Substitutions in a nanobody modelled against a bacterial Hpt domain-containing protein

The starting design is a 114-residue nanobody (VHH) that lies against a helical surface of a bacterial Hpt domain-containing protein. All structures and outcomes here are computed, and none has been tested by experiment. Residues are numbered sequentially along each chain, not by an antibody scheme.

Target sequence: MLNQQTRRDPQPAISVQIDESLKDLIPGFLENRKKDVEKIRLALEQADFSVIQTLGHRMKGDGGGYGFDGIGEIGAALELAAARRDCESIHRQLAKLADYLDRIHITYVS

Starting nanobody: QVQLQESGGGLVQAGGSLRLSCAASGSIPSDYDMGWYRQAPGKQREFVAISIGQNLVYAGSVKGRFTISRDNAKNTVYLQMNSLEPEDTAVYYCNVEDRFGSYWGQGTQVTVSA

Here is the predicted structure of the unmutated complex.
Amino acid sequence: MLNQQTRRDPQPAISVQIDESLKDLIPGFLENRKKDVEKIRLALEQADFSVIQTLGHRMKGDGGGYGFDGIGEIGAALELAAARRDCESIHRQLAKLADYLDRIHITYVS
Amino acid sequence: QVQLQESGGGLVQAGGSLRLSCAASGSIPSDYDMGWYRQAPGKQREFVAISIGQNLVYAGSVKGRFTISRDNAKNTVYLQMNSLEPEDTAVYYCNVEDRFGSYWGQGTQVTVSA
């Protein structure tokens, strides 16, 4: 079990510290970001870059504002990629968003 | 509390049309999106369409057949459903989303017979 083959290559948890005053709001915030993954996937399939730009812009502002820097960075990249109609970049950022949302572990701090 | 009132569901033959309406009232968020989800028996609730600002997003299975529209003055969203197929049979739920929440109507049944 302890040989290097058992050195797991798991996706490490992404530690996020959030102000305790936001504790009641964060589950809903994150659930809505999970819905955004599907909306962006559909918009990309339909070549609807204005939707992706809008959702990216919202994530850029909200992610950073509430302590989810990873969401903020992905949002900024999505907004830029959508403005350029860069489908490959949007695919990559969408995958990063889904992965980030699956891996975050939140600690609420006072 | 935001209250959502759905209407327009019913029974229709394949190839037919229905128009759903959903009006929001009460404590309506200042920034919000409105849309539709549906749930068929034994399946998970799935996305149908949403109005995001002036942008419209559709599930692939309904694009070209369904049209979402929004009357902001009435806080109302509509779903025009054309060329209905039996697989469109589901309870259709109105959805309002803001930054931190998702609010649901009680649903309206749509049944499409062969």

CDR3 places Arg99 and Phe100 against a patch formed by the target's Leu25, Phe29, Asp62 and Tyr66, while its Glu97 pairs with target Lys35 and Lys39. In CDR1, Asp33 pairs with target Arg58. CDR2 and nearby framework residues cover the target's Leu42, Gln46, Val51 and Leu55. Each step is compared with the parent, meaning the best design so far.

Step 1 is E97V/R99K/S102G. Besides the salt bridges of Glu97, it concerns those contacts that Arg99 makes with target Phe29, Asp62 and Tyr66, and a hydrogen bond from Ser102 to target Lys35. The combination is predicted to diminish binding sharply. No reliable pose emerges, perhaps because both binder side chains that engage Lys35 are gone, although the three substitutions cannot be separated.

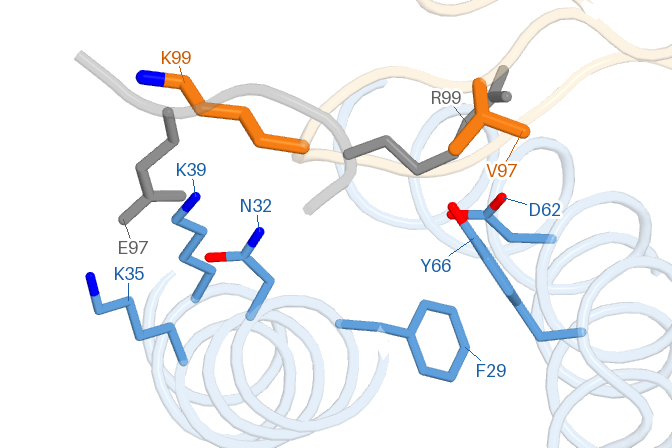
R99K and E97V near target Lys35, Lys39, Asp62 and Tyr66, with old side chains in gray, new ones in orange and target residues in blue. In every panel, a dashed line is a polar contact in that particular model; only those that persist from model to model count as bonds in the text.

Step 2, G101N, replaces a glycine whose backbone hydrogen-bonds to target Asn32. It is predicted to boost binding, and the variant becomes the parent. Asn101 keeps the same bond, while the binder's Arg99 packs less against target Asp62 and moves near target Arg33 and Arg58. These contacts do not explain the gain, though replacing a flexible glycine may steady the loop.

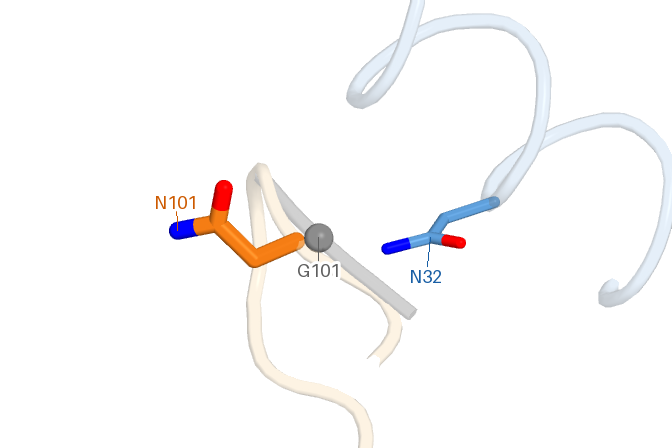
G101N beside target Asn32.

Step 3 is D33S/R99V/S102T. Asp33 pairs with target Arg58, Arg99 with target Asp62, and Ser102 bonds to target Lys35. A large drop in binding is predicted. Val99 packs against the Phe29 patch and Thr102 bonds to both Asn32 and Lys35, but Ser33 finds no stable partner. The binder's Asp31 takes up Arg58, apparently without making up for the lost pairing.

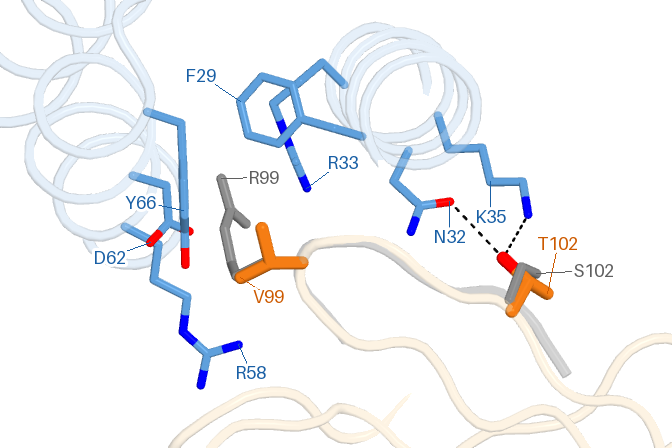
R99V and S102T with target Phe29, Asn32, Lys35, Asp62 and Tyr66.

Step 4 changes the same partner of target Lys35 on its own, with S102N. Predicted binding is essentially unchanged, so the parent stays. Asn102 reaches target Asn32 as well as Lys35, and the binder's Tyr37 and Asn95 also bond to that lysine. Extra hydrogen bonds may bring little where they merely replace bonds to water.

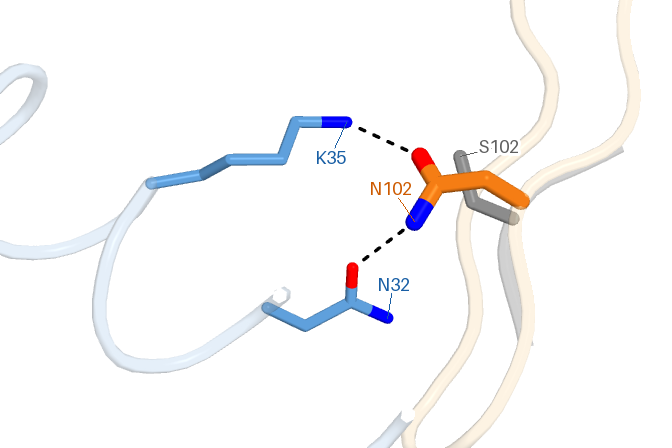
S102N with target Asn32 and Lys35.

Step 5 is Y58L/R99E/F100Q. Tyr58 bonds through its backbone to target Gln46, Arg99 pairs with target Asp62, and Phe100 rests on target Leu25, Phe29 and Tyr66. Together the substitutions are predicted to diminish binding greatly. Leu58 retains the backbone bond, but Glu99 puts a negative charge beside Asp62, and Gln100 brings a polar amide to a largely hydrophobic patch. Either could be costly.

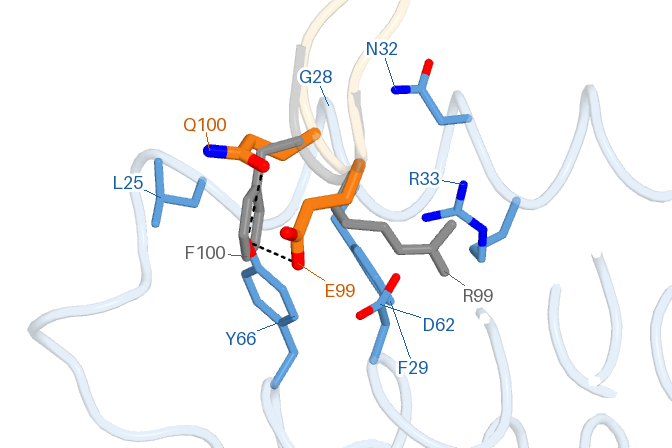
R99E and F100Q among target Leu25, Phe29, Asp62 and Tyr66.

Step 6, E97P, replaces the glutamate that bridges target Lys35 and Lys39. Predicted binding falls steeply, and the complex cannot be modelled with confidence. Proline removes the charge and also constrains the backbone, so either lost salt bridges or a distorted CDR3 could be responsible.

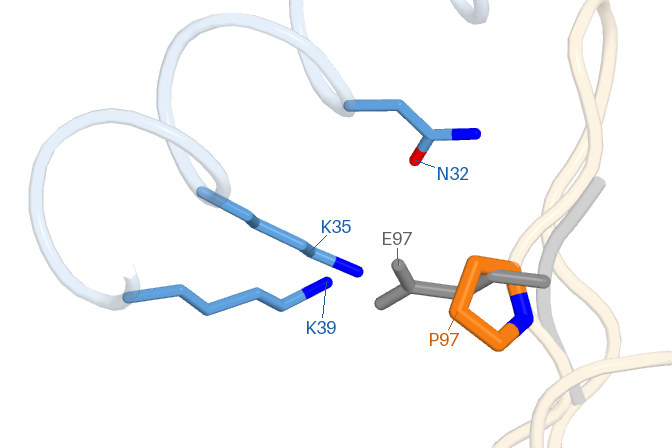
E97P, laid onto the parent's pose, near target Asn32, Lys35 and Lys39.

Step 7 is G53I/F100L/N101S. Gly53 only grazes target Arg58, Phe100 covers the Leu25 patch, and Asn101 makes the backbone bond to target Asn32. This set is predicted to diminish binding. Ile53 remains peripheral, Ser101 keeps the bond, and Leu100 touches the same residues as before while adding a backbone bond to target Phe29. Leucine may fill the patch less well than a flat ring, but the contacts single out no cause.

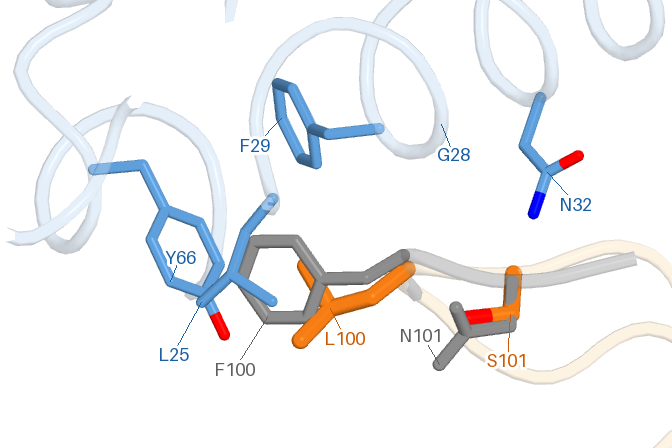
F100L and N101S with target Leu25, Phe29, Asn32 and Tyr66.

Step 8, N55M/R99W/F100I, alters Asn55, which bonds to target Ser50 and touches Val51, along with the two CDR3 residues at the target's Asp62 and Phe29. The prediction is for much diminished binding. Met55 trades the hydrogen bond for packing that extends to target Thr54, Trp99 cannot form the salt bridge, and Ile100 no longer reaches Phe29. Poorer coverage of that ring plausibly contributes.

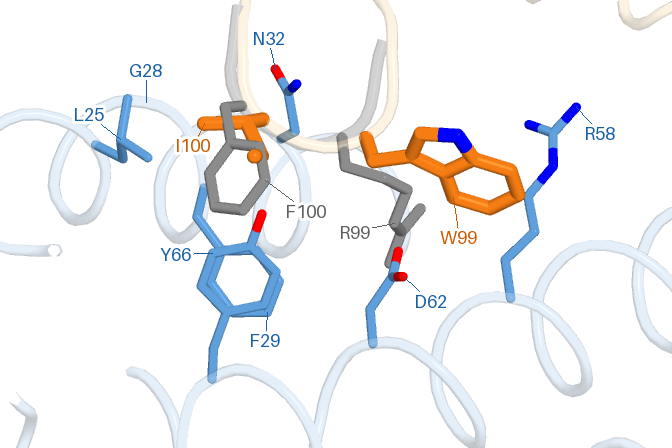
R99W and F100I with target Leu25, Phe29, Arg58, Asp62 and Tyr66.

Step 9 is R99K alone, at the arginine that pairs with target Asp62 while lying near target Arg33 and Arg58. It leaves predicted binding about level, and the parent is retained. Lys99 preserves the salt bridge and bonds to target Tyr66. This tolerance suggests that the loss in step 1 arose mainly from the other substitutions.

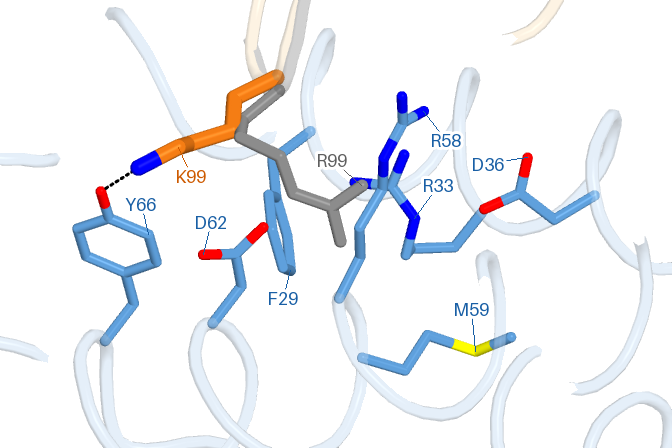
R99K with target Arg33, Arg58, Asp62 and Tyr66.

Step 10 is I50V/F100Y/S102L. Ile50 leans on target Lys39, Phe100 sits in its hydrophobic patch, and Ser102 bonds to target Lys35. Binding is predicted to be greatly diminished. Val50 still meets Lys39, but Tyr100 loses the packing against target Tyr66, and Leu102 touches Lys35 without a hydrogen bond. The added hydroxyl may fit poorly, or the lysine may miss its polar partner.

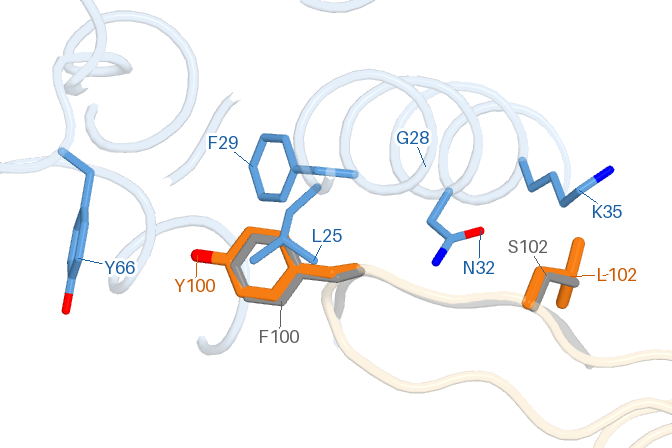
F100Y and S102L with target Leu25, Phe29, Lys35 and Tyr66.

Step 11, N55L, replaces the asparagine that contacts target Ser50 and Val51. No appreciable change in binding is predicted, and the substitution is not kept. Leu55 packs against both residues without the hydrogen bond to Ser50, which therefore appears dispensable.

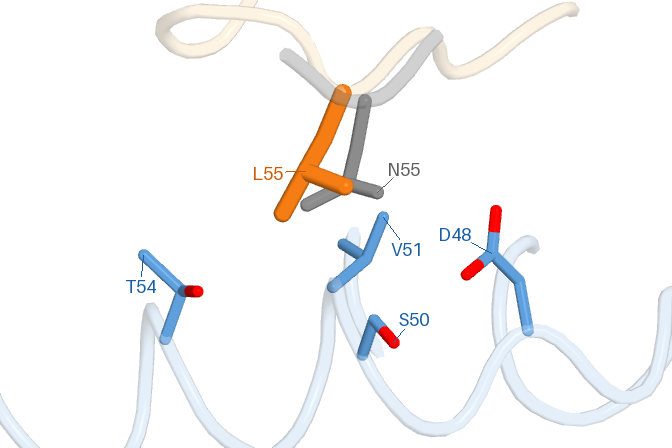
N55L near target Ser50, Val51 and Thr54.

Step 12 is R99P, at the partner of target Asp62. This is predicted to diminish binding severely. Pro99 keeps only the backbone bond to target Arg33. It offers neither a salt bridge nor packing in its place, and its ring may also strain the loop.

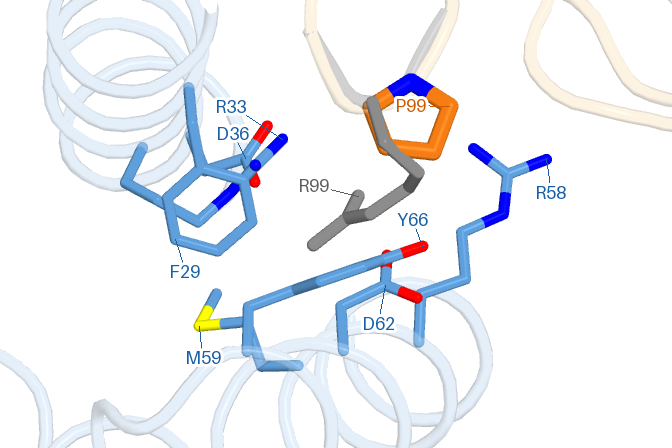
R99P with target Phe29, Arg33, Asp62 and Tyr66.

Step 13, D33Y, replaces the aspartate paired with target Arg58. The model predicts a major loss of binding and yields no dependable pose. Together with step 3, this suggests that the position needs its negative charge, although the bulk of tyrosine could also interfere.

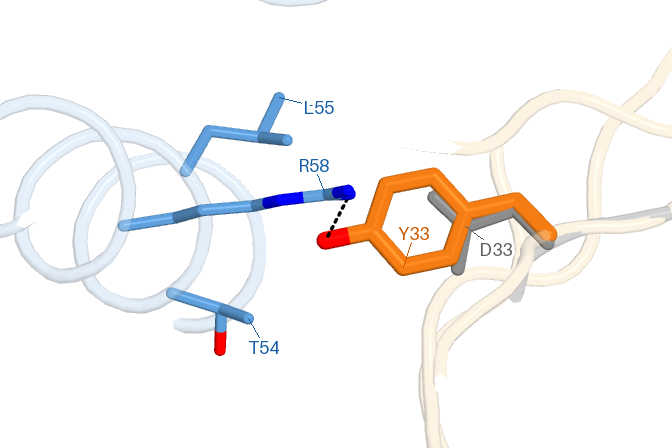
D33Y near target Thr54, Leu55 and Arg58.

Step 14 is N55L/V57L/R99V. Asn55 contacts target Ser50 and Val51, Val57 touches target Leu42 and Val51, and Arg99 still pairs with Asp62 close to two target arginines. The combination is predicted to boost binding and becomes the parent. Leu55 packs as in step 11, and Leu57 spreads across target Lys39, Leu42 and Ala43, while the binder's Ile50 loses touch with Lys39. Val99 packs against target Phe29 and Asp62.

Since N55L alone was neutral, broader packing at 57 or relief of charge repulsion at 99 may account for the gain, but neither is isolated. The salt bridge to Asp62 appears unnecessary, and the presence of Val99 here points further to D33S as the problem in step 3.

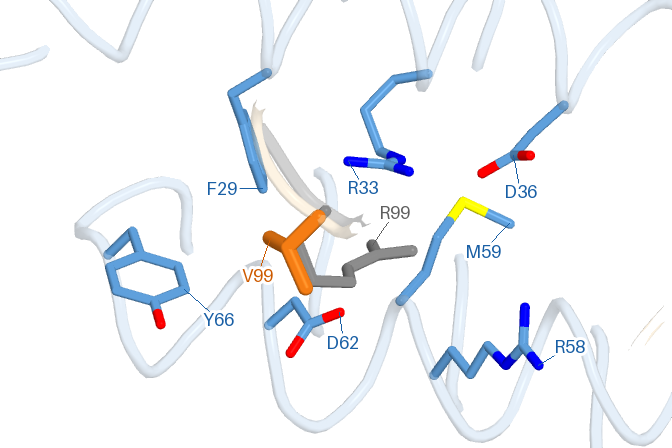
R99V with target Phe29, Arg33, Arg58 and Asp62.

Step 15 is D33S/Y58Q/E97S, covering the salt bridges to target Arg58, Lys35 and Lys39 and the residue whose backbone bonds to target Gln46. Strongly diminished binding is predicted, with no credible pose. Removing both acidic anchors is the likely cause, in line with earlier variants at 33 and 97.

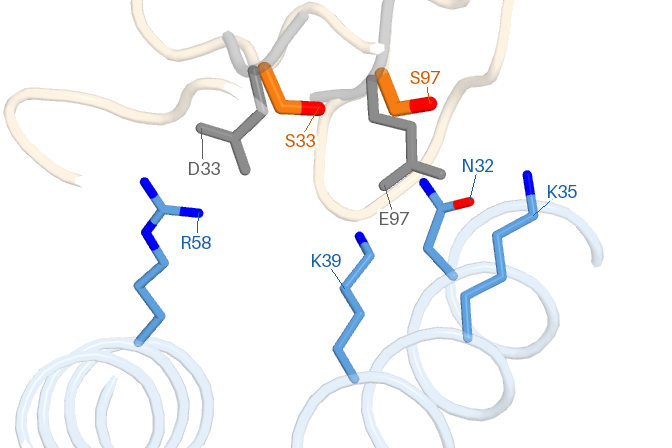
E97S and D33S, laid onto the parent's pose, near target Lys35, Lys39 and Arg58.

Step 16, G53D, replaces the glycine at the edge of target Arg58. Predicted binding holds roughly steady, and the parent stands. Asp53 forms a salt bridge with Arg58, but the binder's Asp33 already engages that arginine, so a second partner may add little.

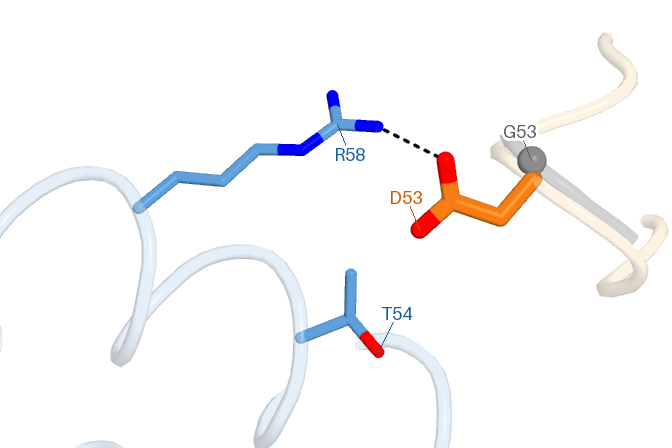
G53D with target Thr54 and Arg58.

The best design comes from step 14 and carries N55L/V57L/R99V/G101N. It has a confidently modelled interface and is predicted to bind far better than the starting design.

Final nanobody: QVQLQESGGGLVQAGGSLRLSCAASGSIPSDYDMGWYRQAPGKQREFVAISIGQLLLYAGSVKGRFTISRDNAKNTVYLQMNSLEPEDTAVYYCNVEDVFNSYWGQGTQVTVSA

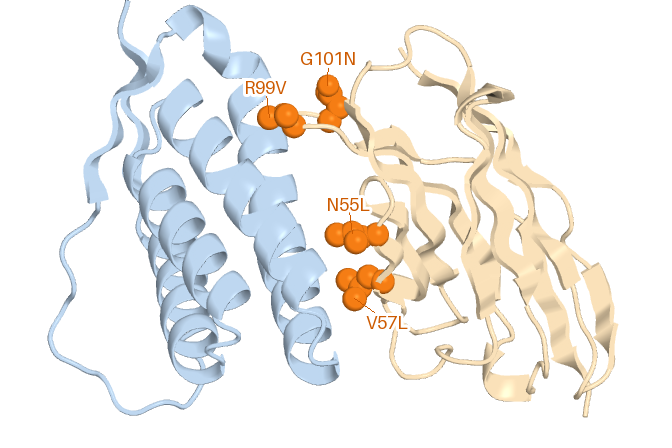
The final complex, with the target in pale blue, the binder in pale orange and side chains that differ from the start as orange spheres.

The predictions favor a binder with two acidic anchors, Asp33 for target Arg58 and Glu97 for target Lys35 and Lys39. They also favor Phe100 on target Leu25, Phe29 and Tyr66, since every variant replacing it fares worse, though none changes it alone. Position 99 accepts arginine, lysine or a compact valine that packs against the target. Asparagine is preferred to glycine at 101, serine or asparagine suits 102, and leucines at 55 and 57 fit the surface around target Val51 and Leu42. The predictions argue against removing either anchor or putting proline at 97 or 99, and less directly against an acid beside target Asp62. Additional polar contacts to the already partnered Lys35 and Arg58 bring no clear predicted benefit.